Q: What chemical problem does this site pose?

A: The target, a HicB family antitoxin from Alphaproteobacteria, mixes exposed hydrophobic side chains with acidic and other polar groups. A binder has to cover the former without leaving the latter short of partners. All structures and binding effects discussed here are computed, and none is measured.

Q: The target sequence is: MADTHYEIRVTPLSQEDGGGYMAMVPDLDGCVSDGETPQEAVANAMDAIAQWLQARQEMGRAIPAPGSAARQQSHPRKPEKLAGG

The starting nanobody is: EVQLVESGGGLVQAGGSLRLSCAASGFTLIGGIGYWYRQAPGKEREWVAAILRRGLAIYADSVKGRFTISRDNSKNTVYLQMNSLKPEDTAVYYCNVFARDRGGPARFYWGQGTQVTVSS

Numbering runs sequentially along each chain. How does L56K+F108S fare? The binder's L56, in CDR2, rests against target L13 and D17, and its F108, in CDR3, against target Q51 and W52.

A: The pair is predicted to be neutral, so the starting design remains the running best. K56 adds a salt bridge to D17, while S108 only grazes Q51. A gain and a loss may cancel.

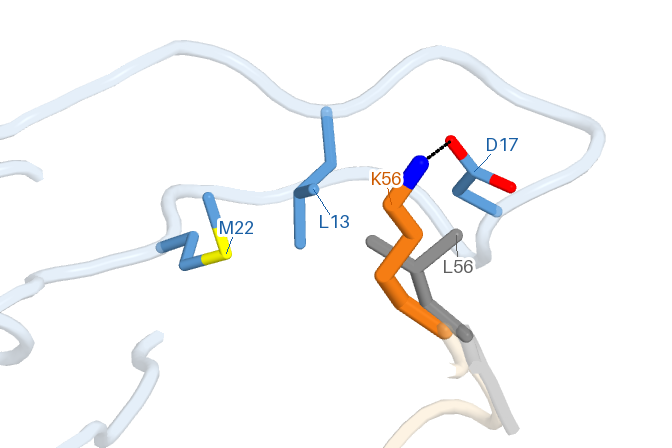
L56K beside target L13, D17 and M22, with the old side chain gray, the new one orange and target residues blue. Throughout, dashed lines are the polar contacts of just the one model drawn; the description keeps to bonds found in a majority of the models.

Q: What about L52N+R54K? In CDR2, L52 covers target M22 and V32, while R54 hydrogen-bonds to the target's G18 backbone and pairs with its E36.

A: It ranks worse, with no reliable binding geometry to inspect. Asparagine may suit that hydrophobic patch poorly, and lysine offers fewer hydrogen-bond donors than arginine.

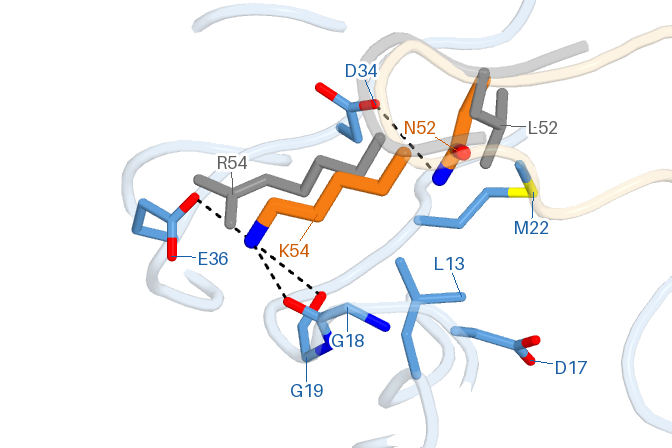
R54K and L52N near target G18, M22 and E36.

Q: I33L+L52I swaps isomers at the binder's I33, which meets target S33 from CDR1, and at L52, over target M22 and V32. What happens?

A: Predicted binding is weaker, and the binder's placement is uncertain. Hydrophobicity hardly changes, so side-chain shape probably matters at one or both positions.

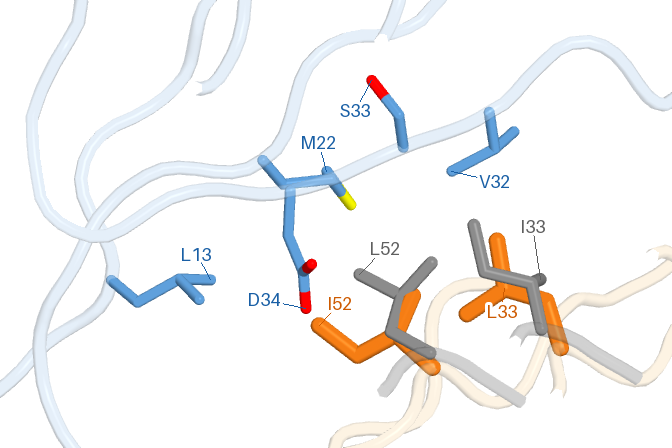
L52I and I33L near target M22, V32 and S33.

Q: And L56E+R107N? L56 lies against target L13 and D17, and the binder's R107 just brushes target Q51.

A: The calculation disfavors it and yields no dependable pose. Glutamate would put a negative charge beside D17, a plausible source of repulsion, though R107N may contribute.

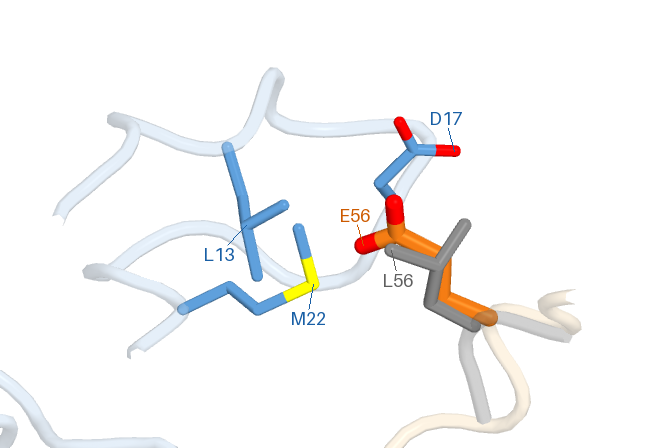
L56E laid onto the earlier design's pose, near target L13, D17 and M22.

Q: What does I58L+F98L do? The binder's I58 sits on target strand residues M22 and V32, and its F98, in CDR3, on target helix residues D47, A48 and Q51.

A: It ranks far better and becomes the running best. L58 keeps the same partners, and L98 retains A48 and Q51. The binder's framework E44 gains a salt bridge to target R56, and its R54 gains contact with target G19. Leucine may fit one or both surfaces more comfortably, but the credit cannot be divided.

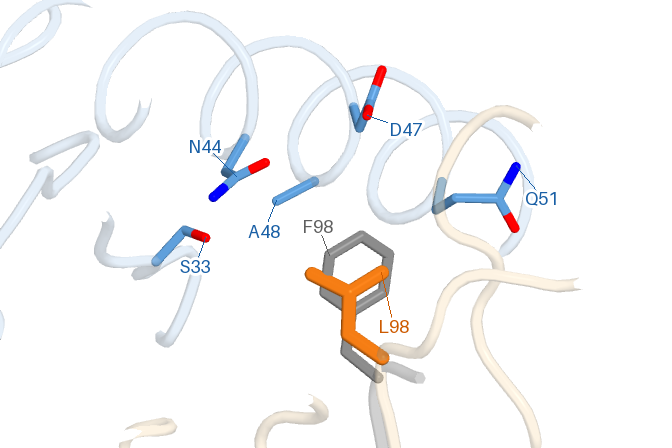
F98L near target D47, A48 and Q51.

Q: On that background, what of L56K+A99K? L56 starts out beside target L13 and D17, and the binder's A99 has no consistent target partner.

A: Predicted binding is stronger, and both substitutions are carried forward. K56 forms a salt bridge with D17, while K99 stays unpartnered. The charge pair is a likely contributor, although L56K with F108S was neutral and K99 could act indirectly.

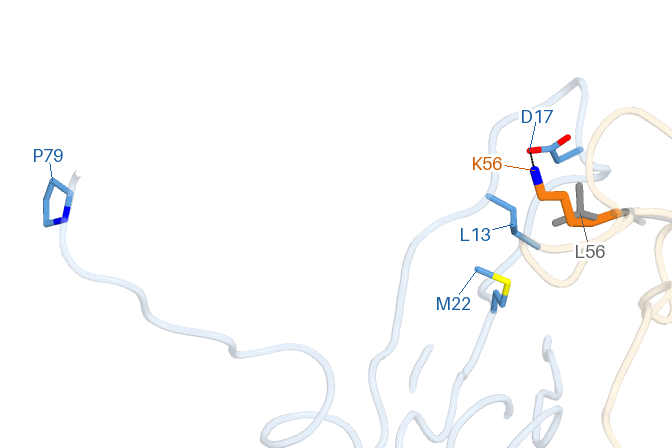
L56K near target L13, D17 and M22.

Q: How does L58D+F108L compare? L58 covers target M22 and V32, while F108 contacts target Q51 and W52 and hydrogen-bonds to Q51 through its own backbone.

A: It is computed to be strongly unfavorable. D58 loses V32, L108 retains only packing against Q51, and the binder's E44 loses a salt bridge it had to target R61. Placing a carboxylate on a hydrophobic patch is probably costly.

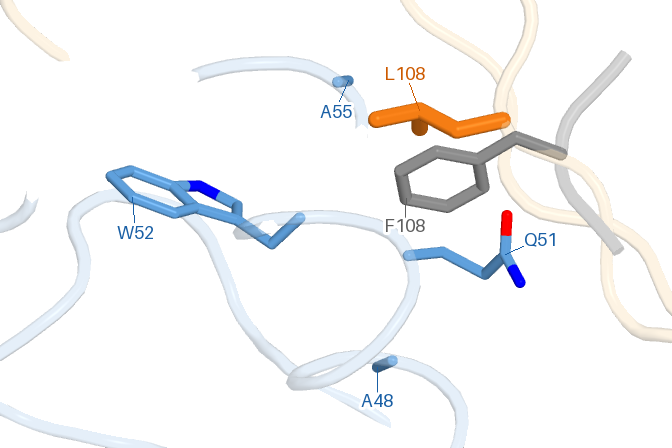
F108L near target A48, Q51 and W52.

Q: And L52D+F108W? The binder's L52 now spans target M22, V32 and D34, and F108 lies against target Q51 and W52.

A: Predicted binding is far weaker, and no trustworthy pose emerges. Aspartate would bring charge to a greasy surface next to the acidic D34, and tryptophan might crowd the helix.

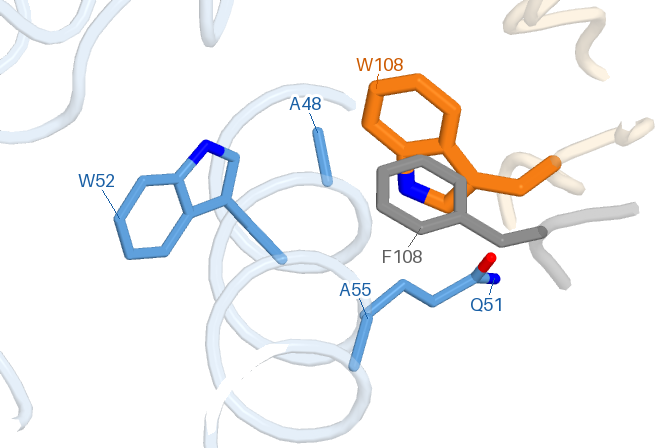
F108W near target A48, Q51 and W52.

Q: What about L58N+R107Y, replacing the leucine over target M22 and V32 and the arginine that skims target Q51?

A: This ranks far worse. N58 makes only faint contact with M22, and Y107 finds no lasting partner. Together with the aspartate design, it suggests that position 58 needs a hydrophobic side chain, since even an uncharged polar one lets go of V32.

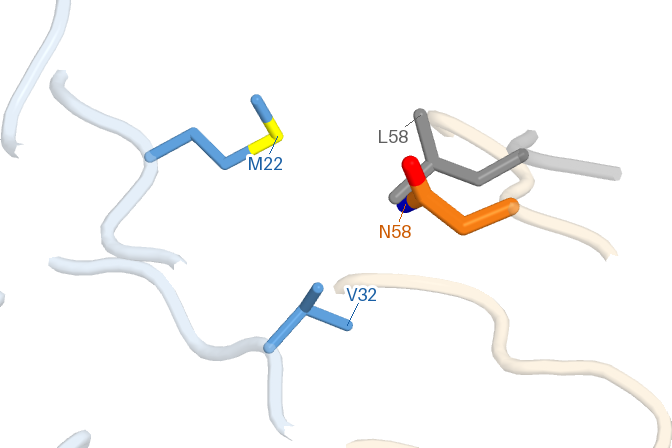
L58N beside target M22 and V32.

Q: What follows from I33V+F108S? The binder's I33 touches target S33, and its F108 meets target Q51 and W52.

A: The pair is predicted to be beneficial and joins the running best. The pose shifts, leaving V33 in light contact with the target strand. S108 and the binder's N96 both hydrogen-bond to Q51, and L98 reaches target D47. Smaller side chains may let the binder settle differently, which could explain why S108 only grazed Q51 in the earlier background.

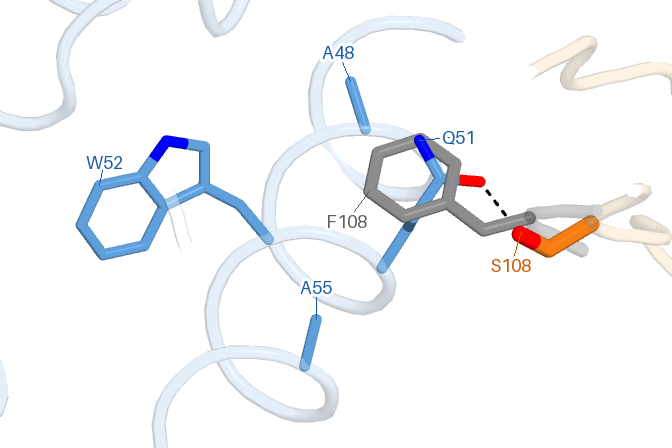
F108S near target A48, Q51 and W52.

Q: How about L52G+R100E? L52 now touches target M22, V32, S33 and D34, and the binder's R100, in CDR3, forms a salt bridge with target D47.

A: It is strongly disfavored by the calculation, with no credible placement. Glycine removes the hydrophobic cover, and glutamate would face a like charge. Either could account for the result.

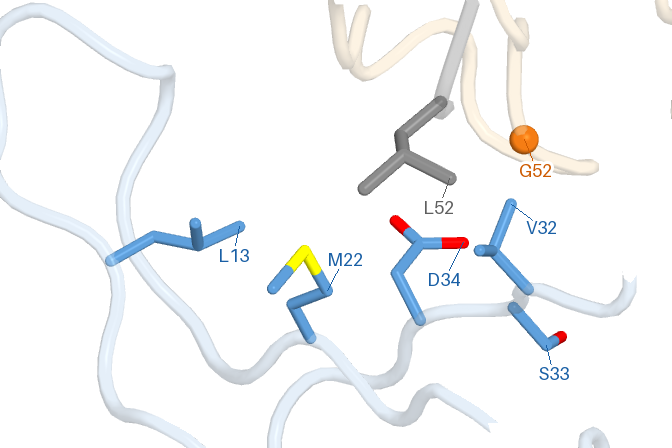
L52G near target M22, V32, S33 and D34.

Q: And V33T+L98S? The binder's V33 lightly touches target V32, S33 and D34, while L98 lies against target D47, A48 and Q51.

A: Predicted binding is much weaker. The pose moves, T33 only brushes D34, and S98 has no persistent contact. The binder's N96 loses its bond to Q51, and its R53 loses bonds to the strand. Serine is probably too small and polar to fill leucine's place on the helix.

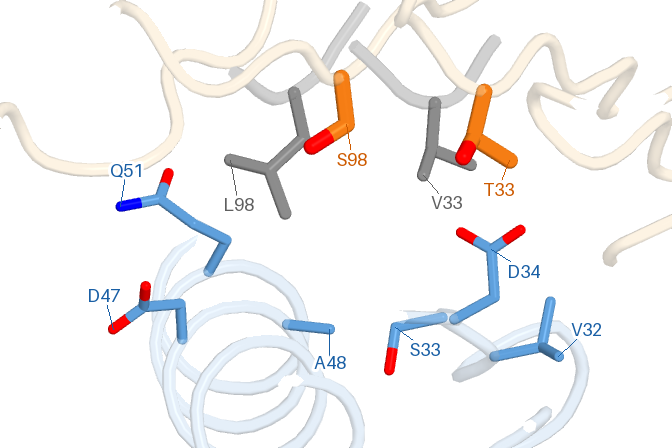
L98S and V33T near target S33, D34, A48 and Q51.

Q: What about V33T+R53V? V33 has those light strand contacts, while the binder's R53, in CDR2, hydrogen-bonds to target S33 and D34 and forms a salt bridge with D34.

A: It is predicted to be neutral, and the running best stays. T33 skims target V32, and V53 keeps a backbone hydrogen bond to D34. In a shifted pose, the binder's R54 gives up its bonds to target G18 and E36 and takes over the D34 salt bridge, which may compensate. The tolerance of T33 here also points toward L98S as the previous design's problem.

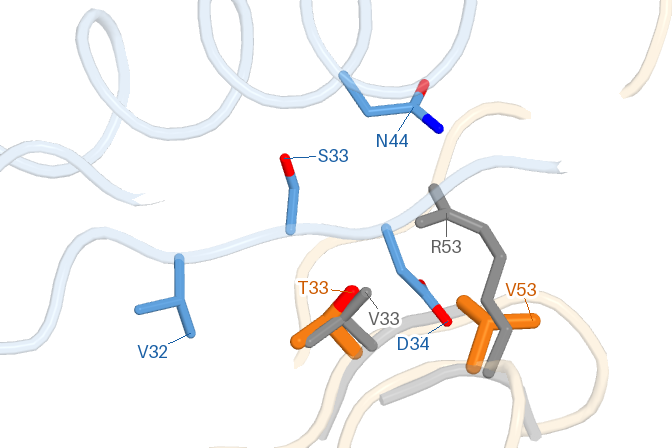
R53V and V33T near target V32, S33 and D34.

Q: And R53V+S108Q, replacing that same arginine along with the serine bonded to target Q51?

A: This ranks worse. R54 again switches to D34, and Q108 bonds to both the side chain and backbone of Q51, but the binder's E44 loses its salt bridge to target R61. The longer glutamine may displace the binder, so added hydrogen bonds need not mean a better fit.

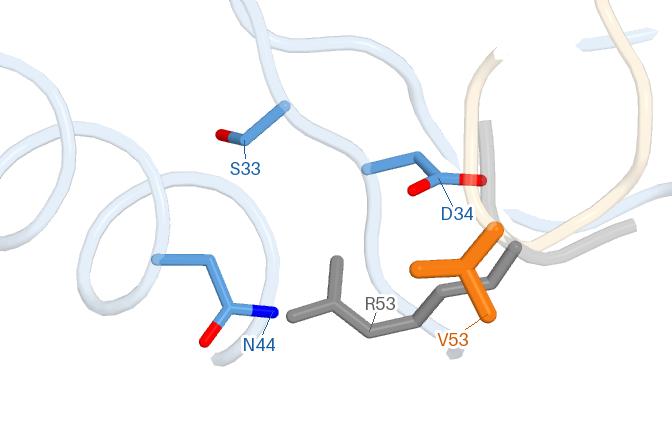
R53V near target S33, D34 and N44.

Q: How does L98F+S108N fare? L98 rests on target D47, A48 and Q51, and S108 hydrogen-bonds to Q51.

A: It is predicted to be strongly deleterious. N108 keeps a bond to Q51, but the pose shifts, F98 misses A48, and the binder's N96 loses Q51. Extra bulk at one or both positions may prevent a close approach to the helix.

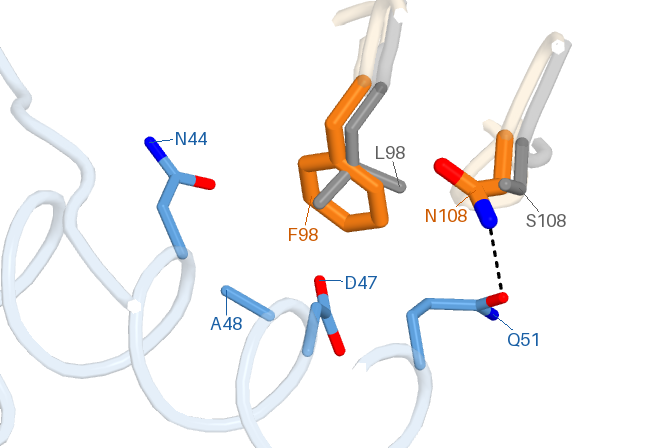
L98F and S108N near target D47, A48 and Q51.

Q: What of Y35K+L52I? The binder's Y35 hydrogen-bonds to the backbone of target V32, and L52 covers target M22 and the strand from V32 to D34.

A: It ranks far worse. The binder moves, K35 bonds to the target's G30 backbone instead, I52 loses S33, and N96 loses its bond to target Q51. Tyrosine may help set the binder's position along the strand, though both designs containing I52 rank worse, so that substitution is also suspect.

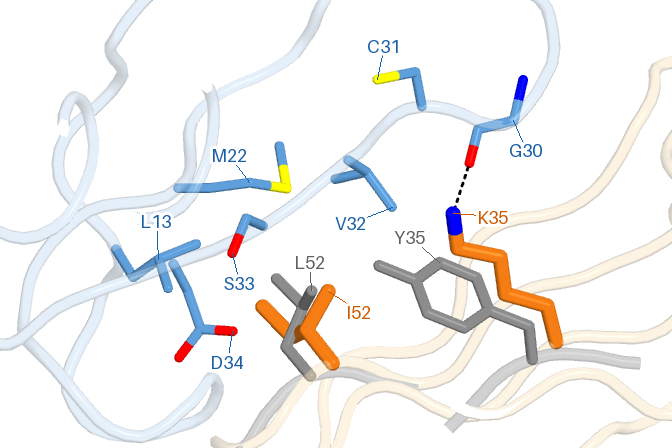
L52I and Y35K near target M22, G30, V32 and S33.

Q: And A50F+R54S? The binder's A50 scarcely reaches target V32, while R54 bonds to the target's G18 backbone and pairs with its E36.

A: The combination is computed to be highly unfavorable. F50 contacts target G30 and V32, and S54 hydrogen-bonds to target D34, but the pose shifts and S108 loses its bond to Q51. The ring may act as a wedge, and serine cannot replace arginine's reach or charge.

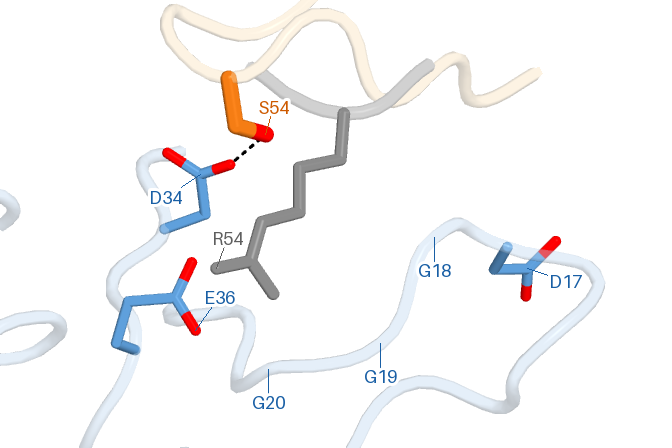
R54S near target G18, D34 and E36.

Q: What does K56R+S108L do? The binder's K56 touches target L13 and pairs with target D17, and S108 bonds to target Q51.

A: Predicted binding is weaker. R56 preserves lysine's contacts, whereas L108 touches Q51 without a hydrogen bond. The pose shifts, and the binder's N96 and L98 also lose their Q51 interactions, making S108L the likelier cause.

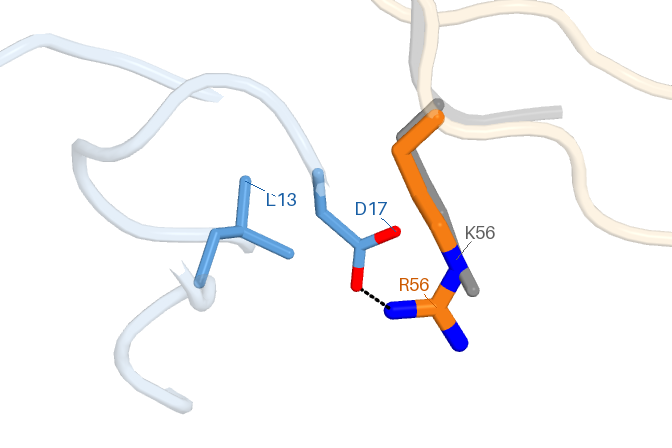
K56R beside target L13 and D17.

Q: Which design is best overall?

A: The one carrying I33V+L56K+I58L+F98L+A99K+F108S. It ranks far better than the start, and its interface is predicted with confidence.

Its sequence is: EVQLVESGGGLVQAGGSLRLSCAASGFTLIGGVGYWYRQAPGKEREWVAAILRRGKALYADSVKGRFTISRDNSKNTVYLQMNSLKPEDTAVYYCNVLKRDRGGPARSYWGQGTQVTVSS

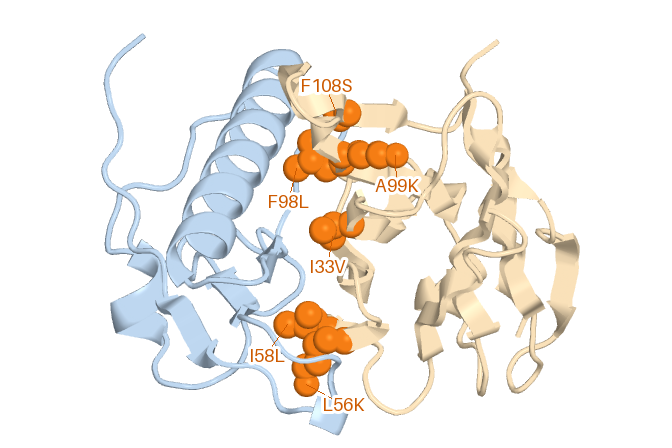
The final complex, with the target pale blue, the binder pale orange and side chains that differ from the start as orange spheres.

Q: What does this target want from a binder?

A: The predictions favor leucines at binder positions 52 and 58 over target M22 and V32, with the binder's Y35 bonded to the strand backbone. Against the target helix they favor a leucine at 98 and a small serine at 108, which joins N96 in bonding to target Q51.

Around these contacts, the favored design matches charges. Its R53, R54, K56 and R100 pair with target D34, E36, D17 and D47, respectively, and its E44 pairs with target R61. R53 appears replaceable in some settings, when R54 takes over.

Because substitutions came in pairs, individual preferences remain inferences. The predictions argue against polar residues at 52, 58 or 98, acids facing the target's acids, and added bulk at 50, 98 or 108.